# Interface edits to a minibinder against a Uma2 family endonuclease

The target is a Uma2 family endonuclease from Gammaproteobacteria.

Target sequence: MASAVRNLDEPICEEAYLELEKQTDIRHEYIDGYVYAMVGGSFNHGRITQNLARKIGNYLEGKPCEVFAESTKVKMPMPYGRSNYVYPDVVVDCSVNKAEDNTLTTPVIVVEVLSKSTHYRDKVTKRHLYQQIETLQEYVLVEQDVVEVIIRRRRSNWISEEFFLGDSVTFESINLTLTVADIYDRVQNEEMADWLAQKTPDANNG

Starting binder sequence: MEEELEEILAGLNEEEAEEVRAFIEALAEAASNDLQSEEGYEVFKQAHKLSDAIDEADGDSEKLLKAVKKLKREAEEKK

This is the structural model for those sequences.
Amino acid sequence: MASAVRNLDEPICEEAYLELEKQTDIRHEYIDGYVYAMVGGSFNHGRITQNLARKIGNYLEGKPCEVFAESTKVKMPMPYGRSNYVYPDVVVDCSVNKAEDNTLTTPVIVVEVLSKSTHYRDKVTKRHLYQQIETLQEYVLVEQDVVEVIIRRRRSNWISEEFFLGDSVTFESINLTLTVADIYDRVQNEEMADWLAQKTPDANNG
Amino acid sequence: MEEELEEILAGLNEEEAEEVRAFIEALAEAASNDLQSEEGYEVFKQAHKLSDAIDEADGDSEKLLKAVKKLKREAEEKK
Repeated sequence: MASAVRNLDEPICEEAYLELEKQTDIRHEYIDGYVYAMVGGSFNHGRITQNLARKIGNYLEGKPCEVFAESTKVKMPMPYGRSNYVYPDVVVDCSVNKAEDNTLTTPVIVVEVLSKSTHYRDKVTKRHLYQQIETLQEYVLVEQDVVEVIIRRRRSNWISEEFFLGDSVTFESINLTLTVADIYDRVQNEEMADWLAQKTPDANNG
Repeated sequence: MEEELEEILAGLNEEEAEEVRAFIEALAEAASNDLQSEEGYEVFKQAHKLSDAIDEADGDSEKLLKAVKKLKREAEEKK
């Protein structure tokens, strides 16, 4: 579930949204009354998501926090409005969750892999909503067509930090450091191709 | 201001581009600091509509300008 496309031009109430979710096989995000149908992502979207889920999941073995990467719903309540419901690409949650639960309210890390159709919604709208979640420590955006990881952290009052090939990224809330190259393993874009060619020149010249 | 947005704004004359830029920046600042009030929530709603308008414009400078002017009128009517 890589991106969400606006499904209705008119907003609906939260109760109607929840009923819609029971009646369809397609998941929907719900933001400020508007409903967005989730659609499949690119292979690169899936590669980034899987790389993060695998690396974070392996690190978290035996620890209280866990990682979710398969269409896990996050609820974001508002003091002056209706709750919002989203499906981030990767979520880390450190609370005790019951097996019958299907909605997180206490994420510690949220990762969105950017697509063209939701680029500003993720960068602006969702950022503001996520910042209201008291448990959230890091909001992470990962570009697909270029190699860029953006992290905003609660401790810095959400100042943007950008990371590129050659850099390491630390998820401070769980004390995990990954290289940007780890996050983009197997991703096929021009920057990765150029970087790999420089690392293995004999293979490319041979 | 993001380079990608500035590329879209380059399709407008300087006065129009500044109008759009100023509106986007004012909304981003207001929305980031105040979701705990009804007034702050209303600003967030405008920022959300703007974010969708930017994505829907898909690089079309004139579509973005029209959307910003519409959102500005709506914001002024609430005053």

All structures and binding outcomes here are computed predictions, not measurements.

## Round 1: V43I and S51D

When V43I and S51D are introduced, the predicted complex is weaker. Both lie in binder helix 3, where V43 makes no lasting target contact, while S51 rests against target Y120 and hydrogen-bonds to target T125. A carboxylate may be costly to bury in this small polar site, but the variant cannot be placed reliably and neither edit is isolated. The starting sequence remains the working design.

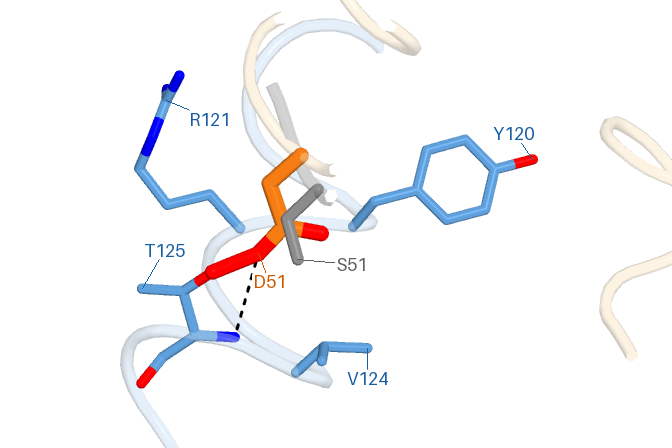
S51D beside target Y120 and T125, with the old side chain gray, the new one orange and target residues blue. Only one of the repeated predictions is pictured each time, with dashes for its possible hydrogen bonds; the text goes by what most predictions agree on, which may be fewer bonds.

## Round 2: Q36S, K45Y and D55L

Q36S, K45Y and D55L give what is predicted to be a far worse binder, and are dropped. Binder Q36 only grazes the target, and K45 lies against target D32. Binder D55 hydrogen-bonds to the backbone of target Y120 and R121, which a leucine side chain cannot do. That loss is a plausible cause, although the new arrangement is unresolved.

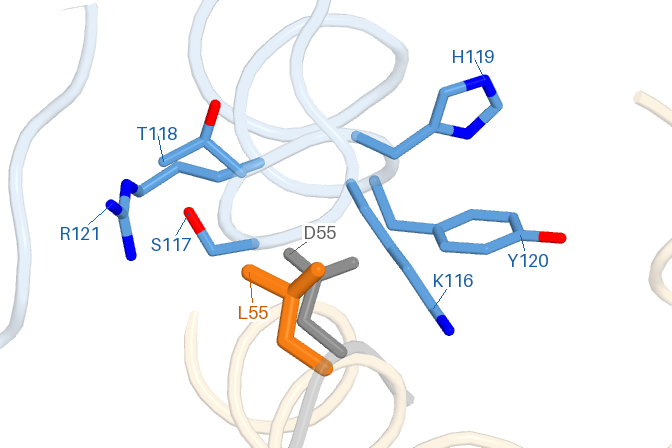
D55L, laid onto the earlier design's pose, near target S117, T118, Y120 and R121.

## Round 3: E38D, F44W and I54F

With E38D, F44W and I54F, interaction with the target is expected to be strongly disfavoured. In the working design, which stands, F44 nestles against target T125, H128 and L129, I54 meets target Y120, and E38 brushes target Y80. The larger aromatic side chains may crowd surfaces that already fit, but no dependable structure shows this.

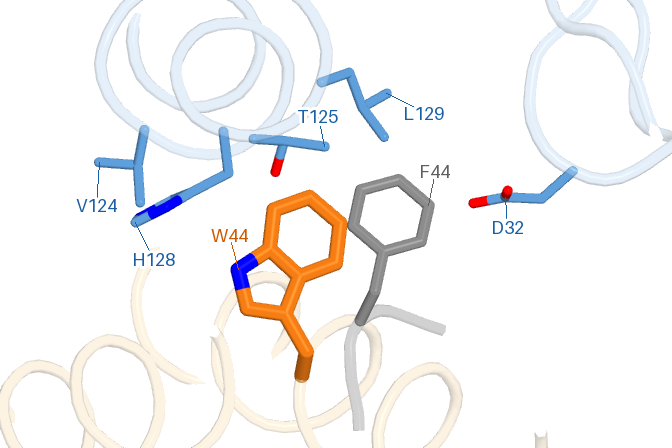
F44W among target T125, H128 and L129.

## Round 4: Y41N

When Y41N is introduced, the modelled complex is weaker, and the edit is discarded. Binder Y41 hydrogen-bonds to target D32 while covering target loop residues M78, Y80 and G81. The variant's placement is uncertain, but asparagine is probably too short to do both jobs.

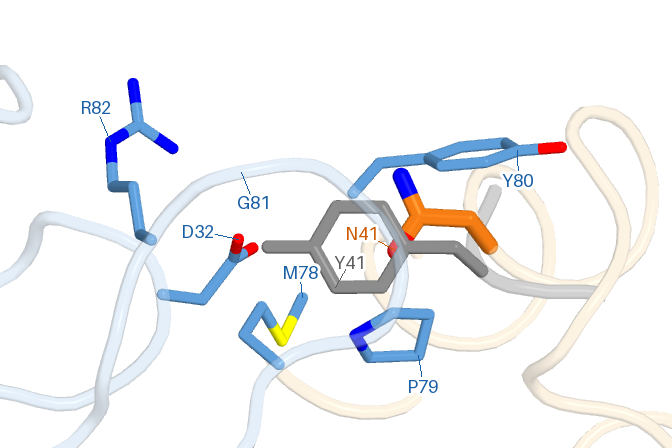
Y41N near target D32, M78, Y80 and G81.

## Round 5: F44Y

F44Y yields a worse predicted binder and is not kept. It adds only a hydroxyl to the ring that lies against target T125, H128 and L129. No reliable binding mode emerges, but the result suggests that this patch lacks either room or a hydrogen-bond partner for a polar tip.

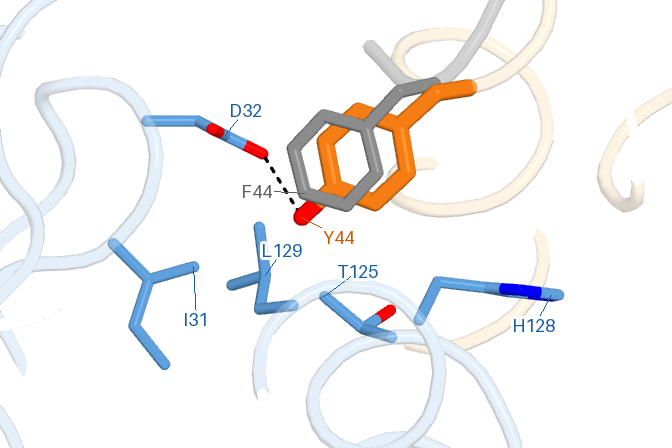
F44Y beside target T125, H128 and L129.

## Round 6: S32A, S51D and E77K

With S32A, S51D and E77K, binding is predicted to be disfavoured, leaving the working design unchanged. Binder S32 skims target H128, E77 in helix 4 has no stable partner on the target, and the variant's own contacts are unresolved. S51D recurs from round 1, which adds to the suspicion that aspartate fits poorly beside target Y120 and T125 without proving it.

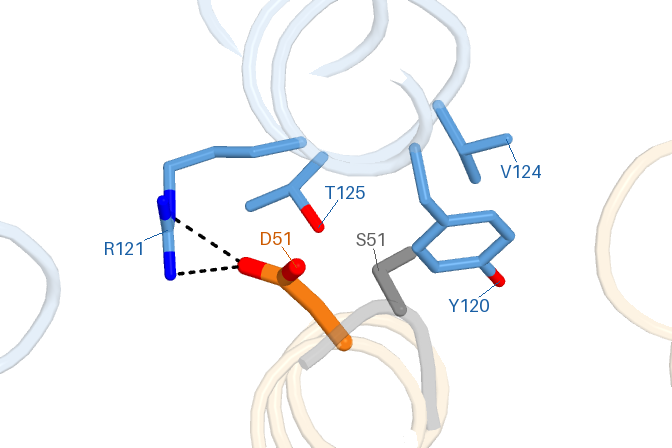
S51D near target Y120, R121, V124 and T125.

## Round 7: E2R and Y41K

When E2R and Y41K are introduced, the computed complex is far weaker, and neither is retained. Binder E2 forms a salt bridge with target K123, which arginine would be expected to repel. Lysine at binder position 41 could in principle pair with target D32, but lacks the ring that covers target M78 and Y80. Either edit may contribute, and the model settles on no trustworthy geometry.

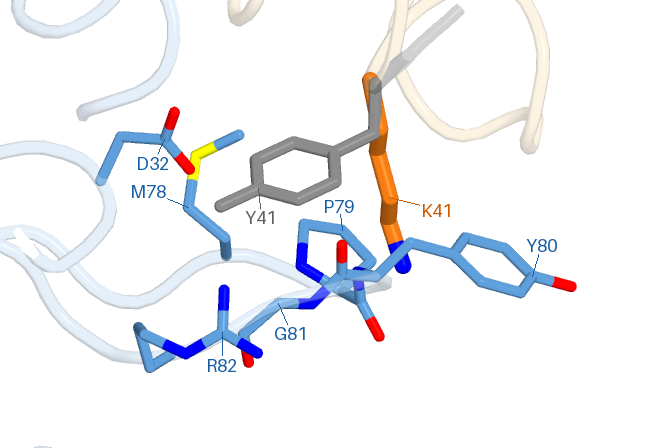
Y41K, overlaid on the earlier design's pose, near target D32, M78 and Y80.

## Round 8: I24Y and A28E

I24Y and A28E produce a better predicted binder, which becomes the working design. Neither original helix 2 residue engages the target steadily. Now Y24 lies against target Y120, and E28 forms a salt bridge with target R127. Elsewhere, binder E4 meets target H119, and binder L5 and A31 gain backbone hydrogen bonds to target Y120 and H128, respectively. The longer side chains appear to widen the interface, though their separate shares are unknown.

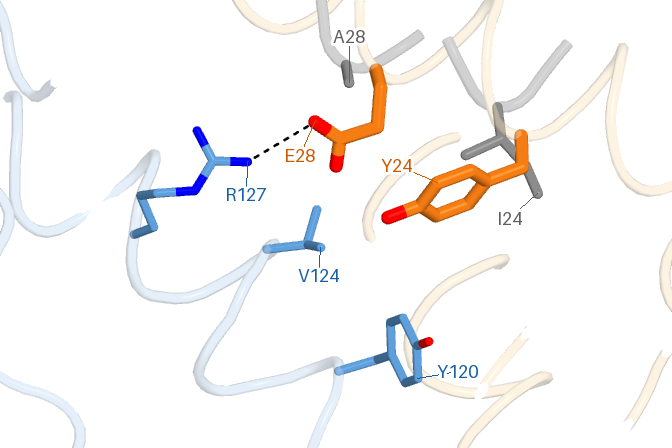
A28E and I24Y with target Y120, V124 and R127.

## Round 9: K45Y, H48I and D52W

With K45Y, H48I and D52W, the modelled interaction is disfavoured, and the edits are set aside. Binder Y45 gains a hydrogen bond to target N84, I48 reaches target L129, and W52 hydrogen-bonds to target E29. However, the hydrogen bonds from binder H48 and D52 to target Y36 disappear, as does the salt bridge from D52 to target R121.

The binder also shifts, separating its E28 from target R127 and bringing its E42 near both target R82 and the like-charged target D32. The new contacts apparently do not repay the lost polar network.

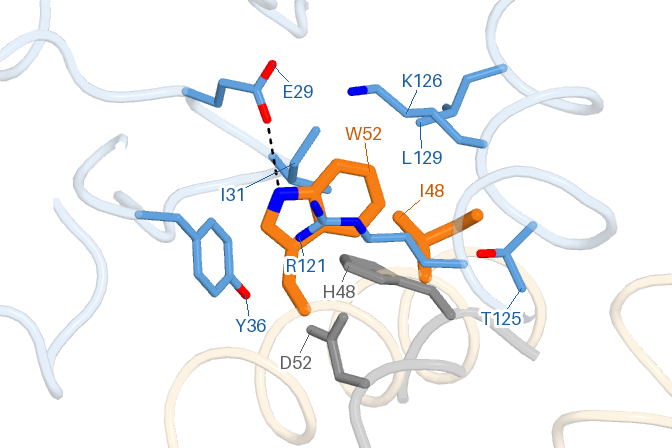
D52W and H48I among target E29, I31, Y36, R121 and T125.

## Round 10: Q36I, E38Y and D55Y

When Q36I, E38Y and D55Y are introduced, the predicted complex is far weaker. In the working design, which is retained, Q36 hydrogen-bonds to target Q132, E38 is marginal, and D55 hydrogen-bonds to the backbone of target H119, Y120 and R121. A compact carboxylate suits a run of backbone amides, and tyrosine probably cannot replace it. The variant has no reliable placement to confirm this.

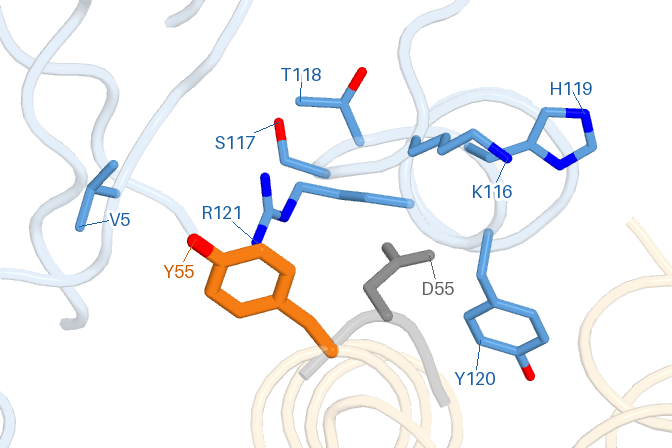
D55Y beside target S117, T118, H119, Y120 and R121.

## Round 11: E2D, L5H and D52A

E2D, L5H and D52A are expected to make a worse binder and are not carried forward. Binder H5 touches and hydrogen-bonds to target Y120, but D2 loses the salt bridge to target K123. Binder A52 gives up the salt bridge to target R121 and scarcely reaches target Y36. Contacts from binder E4 to target H119 and from F44 to target H128 also lapse. The lost charge pairing plausibly outweighs the gains.

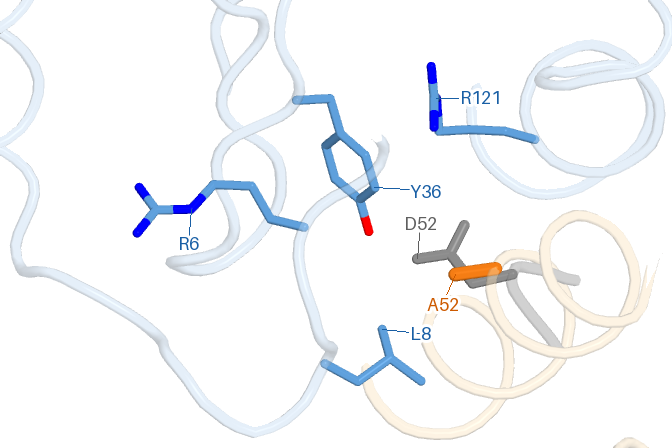
D52A near target R6, Y36 and R121.

## Round 12: E4R, Q36K and D55N

With E4R, Q36K and D55N, binding is computed to be disfavoured, so the working design stands. Binder R4 removes an acid from beside target E143 and reaches target K116, while K36 loses the hydrogen bond to target Q132. Binder N55 bonds to the target backbone at S117 instead of H119, Y120 and R121. Since asparagine nearly matches aspartate in shape, the charge may matter here, although the accompanying edits cloud that inference.

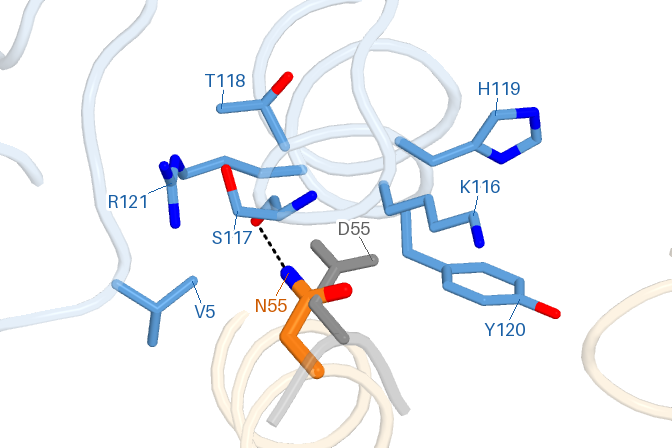
D55N beside target S117, H119, Y120 and R121.

## Round 13: Y41K and F44W

When Y41K and F44W are introduced, the modelled complex is far weaker, and both are rejected. They replace the binder rings that cover target M78 and Y80 and target T125, H128 and L129. The resulting contacts cannot be assigned, but the outcome agrees with rounds 4 and 5 in suggesting that these sites prefer their original aromatics.

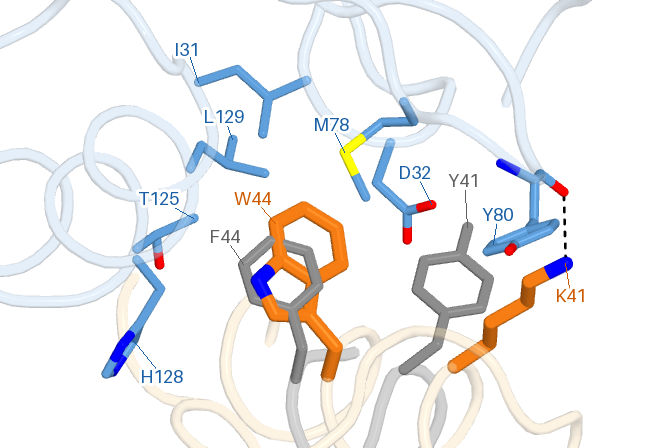
F44W and Y41K with target D32, M78, Y80, H128 and L129.

## Round 14: F44D

F44D gives a far worse predicted binder and is dropped. Aspartate removes the ring from target T125, H128 and L129 and puts a charge against a partly nonpolar surface. Although the bound geometry is uncertain, this would explain a larger penalty than that of F44Y, which keeps the ring.

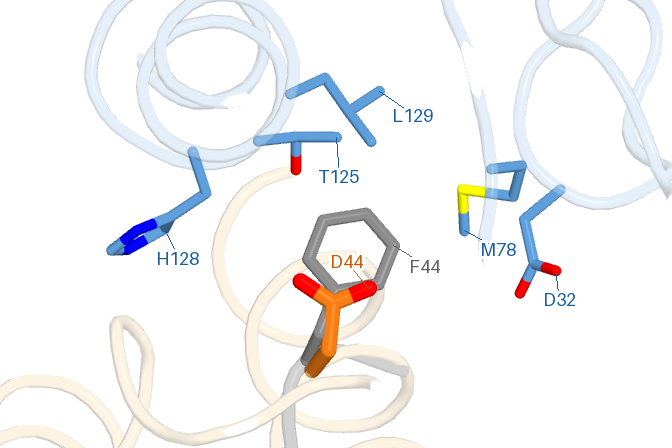
F44D, laid onto the earlier design's pose, near target T125, H128 and L129.

## Round 15: A47I

With A47I, interaction with the target is predicted to be favoured, and the edit joins the working design. Binder A47 in helix 3 hardly reaches target T125, whereas I47 sits against target V124. The branched hydrophobic side chain probably fills spare space between the helices, outweighing the loss of binder A31's backbone hydrogen bond to target H128.

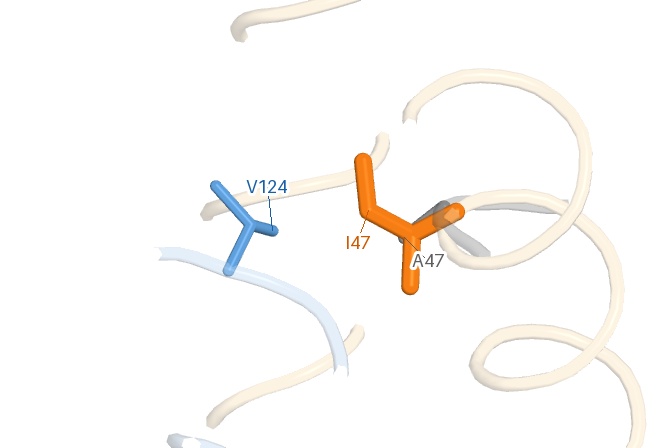
A47I beside target V124.

## Round 16: E2D, E38N and K69R

When E2D, E38N and K69R are introduced, the computed complex is tighter, and all three enter the working design. Binder D2 keeps the salt bridge to target K123 and adds a hydrogen bond to target Y120. Binder N38 touches target Y80 more lightly than E38 does, and position 69 still makes no steady contact. The new hydrogen bond may help, but D2 disengages in round 11, so any benefit seems to depend on context.

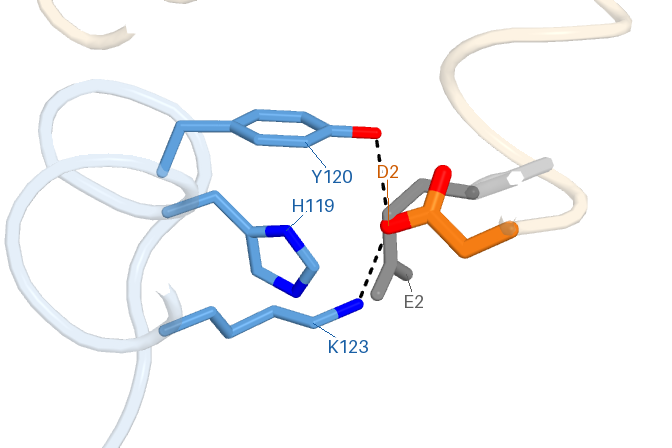
E2D near target H119, Y120 and K123.

## Round 17: E28D

E28D is predicted to be a roughly neutral change and is not adopted. Binder D28 preserves the salt bridge to target R127, suggesting that either acid serves. It also hydrogen-bonds to target H128, while binder Y24 regains contact with target Y120 and meets target V124. The contacts do not explain why these additions bring no clear gain.

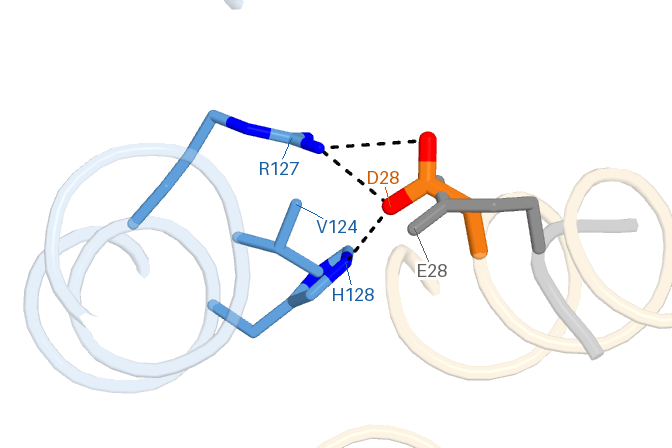
E28D with target V124, R127 and H128.

## Round 18: I47R

With I47R, the modelled interaction is disfavoured, and isoleucine stays. In the working design, I47 now rests against target H128. Arginine hydrogen-bonds to that histidine and touches target V124, but brings a positive charge close to target R127. Binder E28 loses its salt bridge to R127, S51 its hydrogen bond to target T125, and H48 its contact with target Y34. Charge repulsion is a likely source of the disturbance.

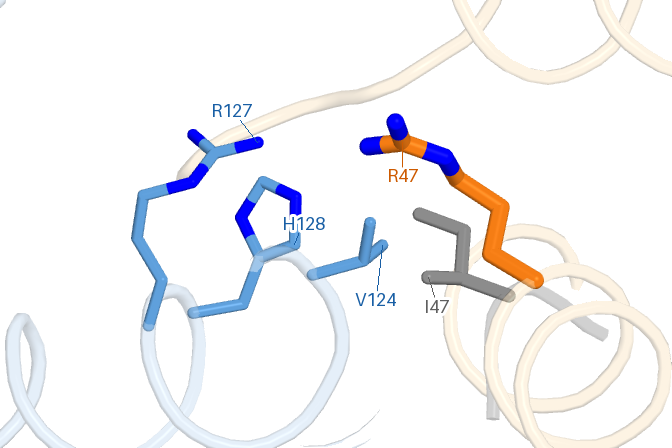
I47R among target V124, R127 and H128.

## The final design and the target's preferences

The best design overall is the working design from round 16, carrying E2D, I24Y, A28E, E38N, A47I and K69R. It is predicted to bind far better than the start, and its interface is modelled with confidence.

Final binder sequence: MDEELEEILAGLNEEEAEEVRAFYEALEEAASNDLQSNEGYEVFKQIHKLSDAIDEADGDSEKLLKAVRKLKREAEEKK

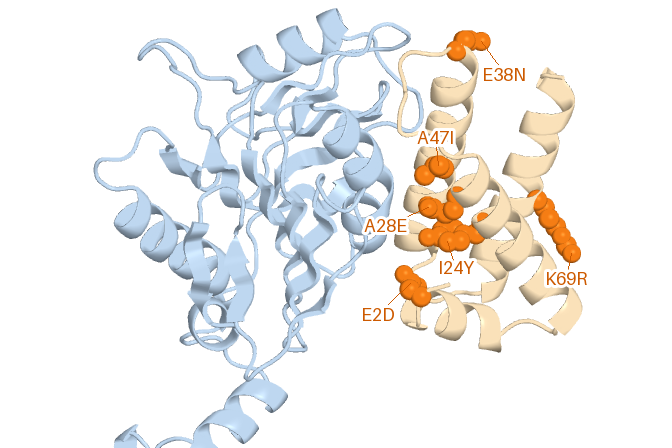
The whole final complex, with the target pale blue, the binder pale orange and side chains that differ from the start as orange spheres.

The predictions favour an interface carried by binder helix 3. Single edits support tyrosine at 41, spanning target D32 and Y80; phenylalanine at 44, against target T125, H128 and L129; and a hydrophobic side chain such as isoleucine at 47. Combined edits suggest keeping the binder's polar residues further along: H48 for target Y36, a small neutral S51 for target T125, D52 for target R6, Y36 and R121, and D55 for the target backbone from H119 to R121.

Around this core, the predictions favour binder acids facing target bases: position 2 opposite K123, either acid at 28 opposite R127, and the unvaried E56 opposite R6. Binder Y24 arrives with a predicted gain but has no steady contact in the final model, so its role is uncertain. The changes to avoid are losing the ring at 41, adding polarity at 44 and placing a positive charge at 47. On less direct evidence, extra bulk at 44, aspartate at 51 and removal of the carboxylates at 52 and 55 are also disfavoured.